A nanobody against a Nocardia DUF4351 domain-containing protein

The starting design is a nanobody that sits against the helices and a loop of a DUF4351 domain-containing protein from Nocardia. All structures and outcomes here are predictions, with no measured affinity behind them.

Target: MASPTYRDDWVDGLLDQGRAEGEARGEAKMLLRALVARGFVVSDDLRTRILSTSDTEQLEAWMDKAAVADSLDVVFGD

Starting nanobody: QVQLVESGGGLVQVGGSLRLSCVVSGSIFSRADVGWYRQAPGKRREMVADIFSDGDLLYAGSVKGRFTISRDNAKKTSYLQMNNVKPEDTGVYYCRLDLRGSYWGQGTQVTVSS

Computed backbone of the complex, before any changes:
Amino acid sequence: MASPTYRDDWVDGLLDQGRAEGEARGEAKMLLRALVARGFVVSDDLRTRILSTSDTEQLEAWMDKAAVADSLDVVFGD
Amino acid sequence: QVQLVESGGGLVQVGGSLRLSCVVSGSIFSRADVGWYRQAPGKRREMVADIFSDGDLLYAGSVKGRFTISRDNAKKTSYLQMNNVKPEDTGVYYCRLDLRGSYWGQGTQVTVSS
């Protein structure tokens, strides 16, 4: 590791990145929980797609659709 | 390098119980998310239960209240306790580890007989 000042800046950068990733991860977990609560069957591919998504705007768009959709294709279909 | 070995599968009567184990080597188990999945012939592999590294739990609606996922970080092992099993629980059960990538076991067969 570099000097204390460089290490502190580097550590702070990692903490900010970790917090942002944690927010997306929290939203992804909430989306999964919502889908299961609606009675949907979640495949391993869909779970991977959701949990690997870091774009919170995308996750929130999916959550809005999941609240009213009758099928997973309506939420995740392109 | 990362290896997952499932065990505990077999034949079980409807309404019975079975405990599956997944032993993990070659990774930092405590920082990984662990999931159990199942696949019936001709169907896609579906989520059964997750235990995330922070302890959060998630269950598929079809198993909630009947199955319990747990982990023992000291033993690098995840367990799936299957109670009150039904015919639709029949399938190959896979353990999955998510850290930086996804790693799968080779699966263990569970067959529910009436």

Numbering is sequential along each chain, not by an antibody scheme. The nanobody's acidic loop residues face a basic patch: D33 pairs with target R25, D54 and D56 with target K29, and D50 and D98 with target R47. Its F52 and L58 add nonpolar contact, while framework residues 45 to 47 lie along target V41, V42 and D44. Each round changes the running best, initially this design.

1. Q: What do D54E and L57I do together in CDR2? A: They bring a large predicted loss. D54 had a salt bridge to target K29, and L57 a backbone hydrogen bond to target R33. The variant cannot be placed reliably, so its contacts are unknown.

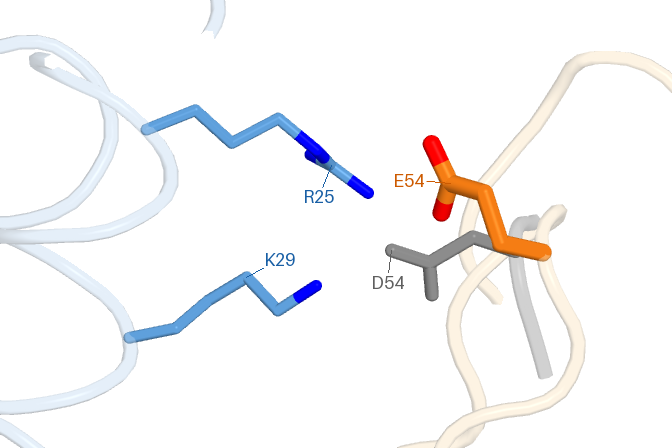
D54E overlaid on the earlier pose near target R25 and K29, with the old side chain gray, the new one orange and the target blue. The close-ups each come from a single predicted structure, whose polar contacts are dashed; only those that persist from model to model count as bonds in the text.

2. Q: How about L58Y in CDR2 with R96T and D98Q in CDR3? A: The design ranks far worse, with no dependable pose. L58 rested against target L32 and R33, R96 hydrogen-bonded to target T48 and the D44 backbone, and D98 paired with target R47. Any of the changes could be responsible.

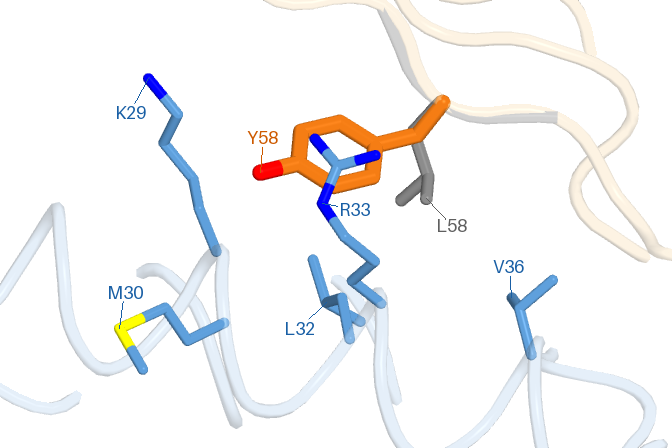
L58Y on the earlier pose, with target K29, M30, L32, R33 and V36.

3. Q: What follows from D33E in CDR1 with F52L and Y59F in CDR2? A: A large loss is predicted, and the pose is uncertain. The changes lengthen the acid paired with target R25, remove the ring against target K29 and L51, and drop a hydroxyl from a residue grazing target V36. Their effects cannot be separated.

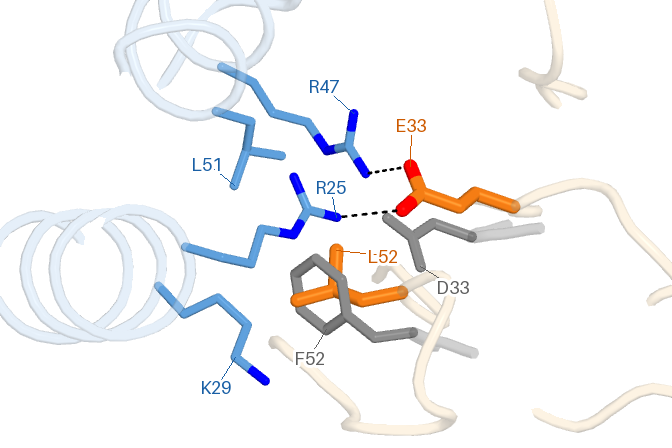
F52L and D33E with target R25, K29, R47 and L51.

4. Q: And D54E alone? A: It ranks far worse, without a reliable pose. Glutamate keeps the charge that paired with target K29, so the extra methylene presumably fits poorly in this setting. This change could account for round 1 by itself.

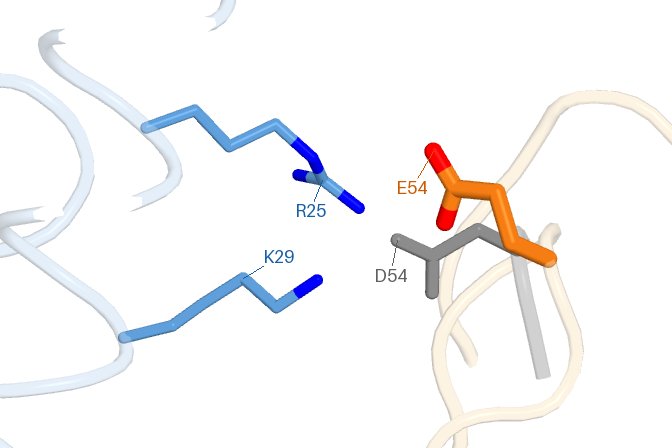
D54E on the earlier pose, beside target R25 and K29.

5. Q: What does D98T do in CDR3? A: It gives a predicted gain and becomes the running best. The salt bridge from position 98 to target R47 dwindles to a light touch, and nanobody Y37 loses its hydrogen bond to that arginine, but nanobody D33 now pairs with it. With D33 and D50 available, a third acid may have been surplus.

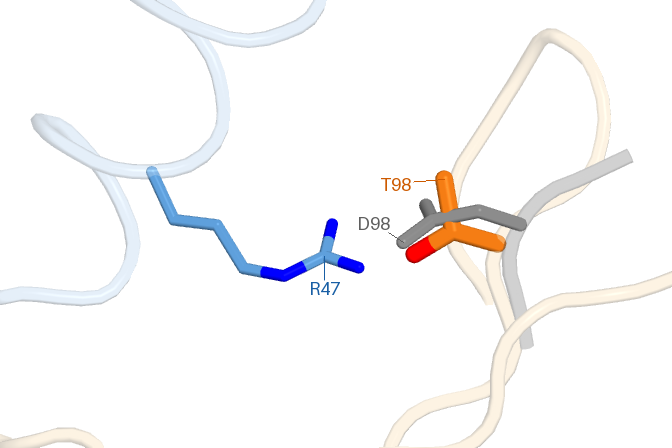
D98T beside target R47.

6. Q: What if F52W enlarges the CDR2 ring? A: The predicted loss is large. Tryptophan keeps contact with target K29 but not L51, while nanobody Y37 regains its bond to target R47 and L58 reaches target V36. These contacts do not clearly explain the drop.

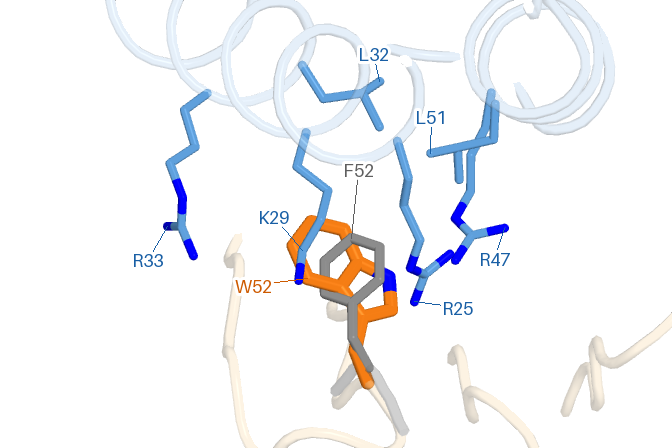
F52W among target R25, K29, L32, R33, R47 and L51.

7. Q: How do D33W and L58G fare? A: They rank far worse, and the placement is unreliable. Tryptophan cannot replace the salt bridges to target R25 and R47, and glycine has no side chain to lay against target L32 and R33. Either could be costly.

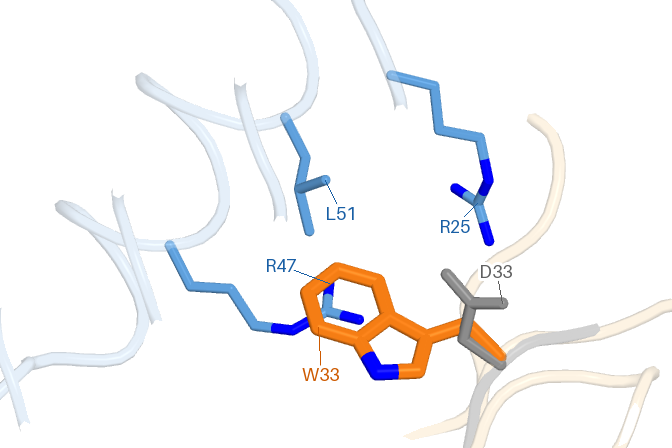
D33W on the earlier pose, with target R25, R47 and L51.

8. Q: What about D50V with L58M in CDR2? A: The result is a large predicted loss with no trustworthy pose. Valine removes a charge paired with target R47, while methionine puts a more flexible chain beside target L32 and R33. The charge is a plausible cause, but is not tested alone.

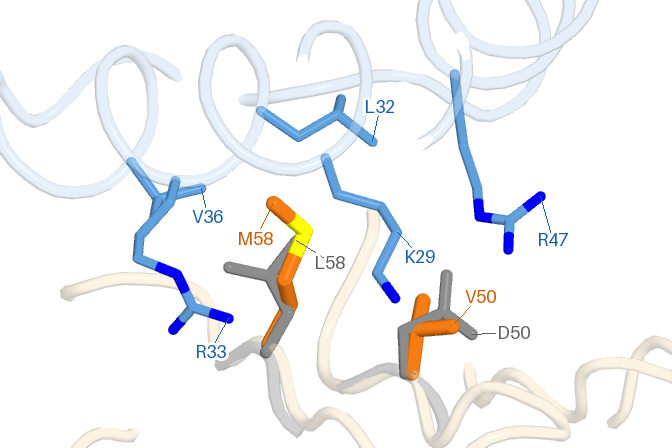
L58M and D50V on the earlier pose, with target K29, L32, R33, V36 and R47.

9. Q: What happens with D50E and L57I? A: The pair ranks better and is carried forward. E50 keeps the salt bridge to target R47, though less closely nestled against it, and I57 keeps the backbone bond to target R33. Nanobody L58 now reaches target V36, and T98 settles against target R47. That closer fit may explain the gain, which belongs to the pair.

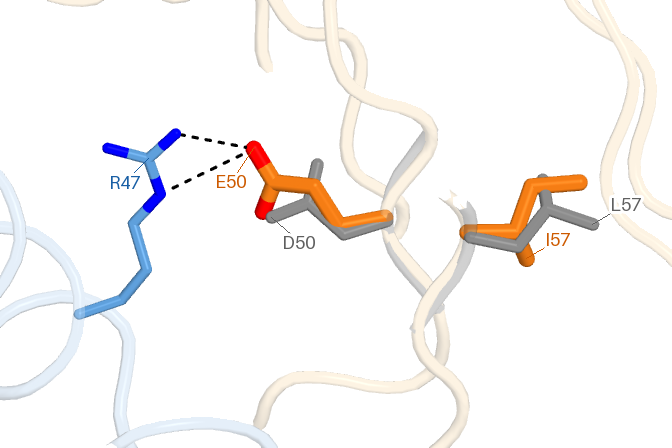
D50E and L57I, with target R47.

10. Q: What if F52S and D54G shrink two CDR2 side chains? A: A large predicted loss follows, leaving the pose in doubt. Target K29 had the ring against it and a salt bridge from the acid, and losing both probably leaves it poorly held.

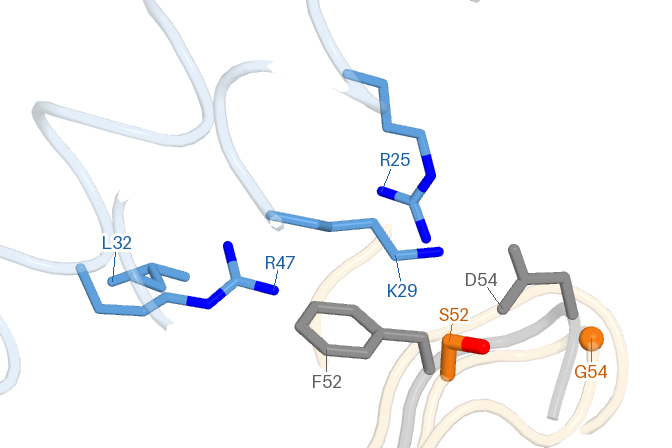
F52S and D54G on the earlier pose, with target R25, K29, L32 and R47.

11. Q: How do E50Q and F52K compare? A: They rank far worse, with no settled pose. Glutamine cannot form the salt bridge to target R47, and lysine puts a positive charge where a ring met target K29. Both seem ill suited to a basic surface.

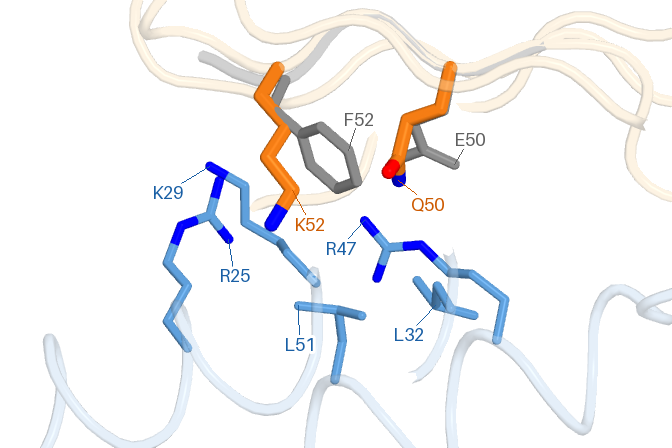
F52K and E50Q on the earlier pose, with target R25, K29, L32, R47 and L51.

12. Q: What comes of S53A and D54E in CDR2 with S102D in CDR3? A: A predicted gain makes this the running best. E54 pairs with both target R25 and K29, where D54 reached only K29. A53 skims target R25 as serine did, and D102 brushes target T48, where serine had no lasting contact. The extra bridge may help, but given round 4, any benefit from E54 seems to depend on the accompanying or earlier changes.

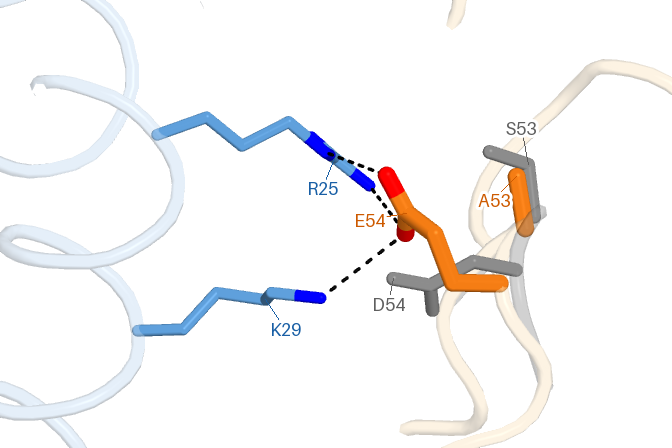
D54E and S53A beside target R25 and K29.

13. Q: What about E50D and I57T in CDR2 with L99A in CDR3? A: The design ranks far worse and cannot be positioned with confidence. The acid facing target R47 shortens, and the residue whose backbone bonded to target R33 becomes more polar. L99 had no consistent target contact, and the old contacts single out no cause.

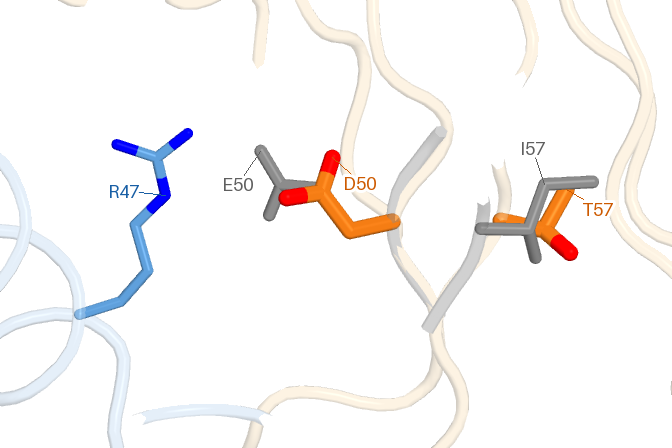
E50D and I57T on the earlier pose, with target R47.

14. Q: How does E50W fare alongside R96Q? A: The prediction is a large loss, with an uncertain pose. A bulky neutral ring replaces the acid paired with target R47. Glutamine removes a positive charge near that arginine, but may not preserve the hydrogen bonds from R96 to target D44 and T48.

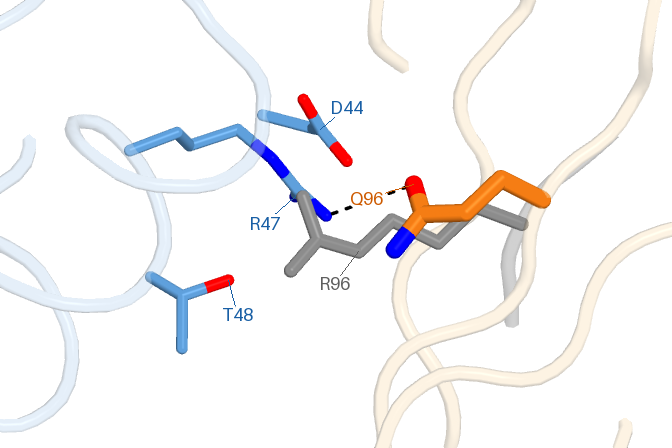
R96Q with target D44, R47 and T48.

15. Q: What if E50D and E54D restore both aspartates? A: The variant ranks far worse. D50 still pairs with target R47, but D54 keeps only target K29 and loses R25. Nanobody M47 and T98 no longer rest against target R47, though Y37 hydrogen-bonds to it again. Charge is unchanged, so reach probably matters at one or both positions.

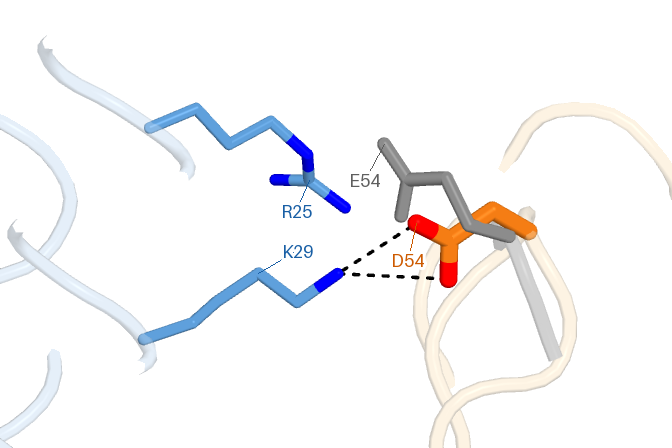
E54D beside target R25 and K29.

16. Q: What do F52Y and L58Y do in CDR2? A: They produce a large predicted loss and no credible pose. F52 lay against target K29, and L58 against target L32, R33 and V36. The added bulk and hydroxyls may not fit these contacts.

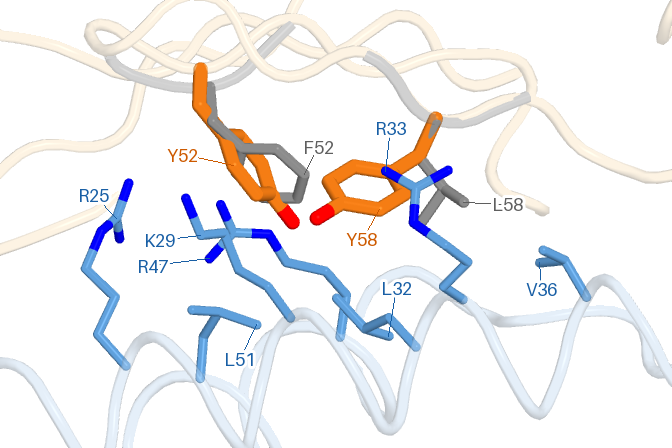
L58Y and F52Y on the earlier pose, with target R25, K29, L32, R33, V36, R47 and L51.

The best design overall comes from round 12 and carries D50E, S53A, D54E, L57I, D98T and S102D. It ranks far better than the start, and its interface is predicted with confidence.

Final nanobody: QVQLVESGGGLVQVGGSLRLSCVVSGSIFSRADVGWYRQAPGKRREMVAEIFAEGDILYAGSVKGRFTISRDNAKKTSYLQMNNVKPEDTGVYYCRLTLRGDYWGQGTQVTVSS

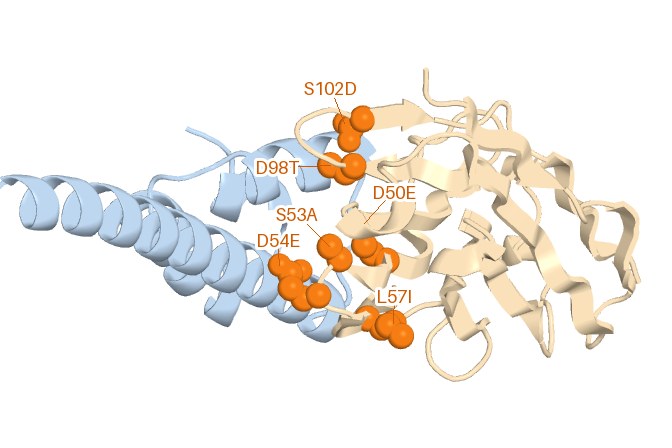
The whole final complex, with the target pale blue, the nanobody pale orange and side chains that differ from the start as orange spheres.

What does this target want from a binder? The predictions favor acids facing its basic patch: nanobody D33 for target R25 and R47, E50 for target R47, E54 for target R25 and K29, and D56 for target K29. Glutamate at 54 is favored only in the later setting, and neutral threonine is preferred to aspartate at 98.

They also favor keeping nanobody F52 against target K29, L58 against target L32, R33 and V36, and R96 bonded to target D44 and T48. The backbone at nanobody position 57 holds target R33, while framework Y37, R45, E46, M47 and W104, never varied, carry the contacts around target V41, V42 and D44.

The predictions argue against tryptophan at 52 and against shortening both glutamates together. Designs that remove the acid at 33, 50 or 54, or replace L58 or R96, also rank far worse, though those changes are only seen in combination.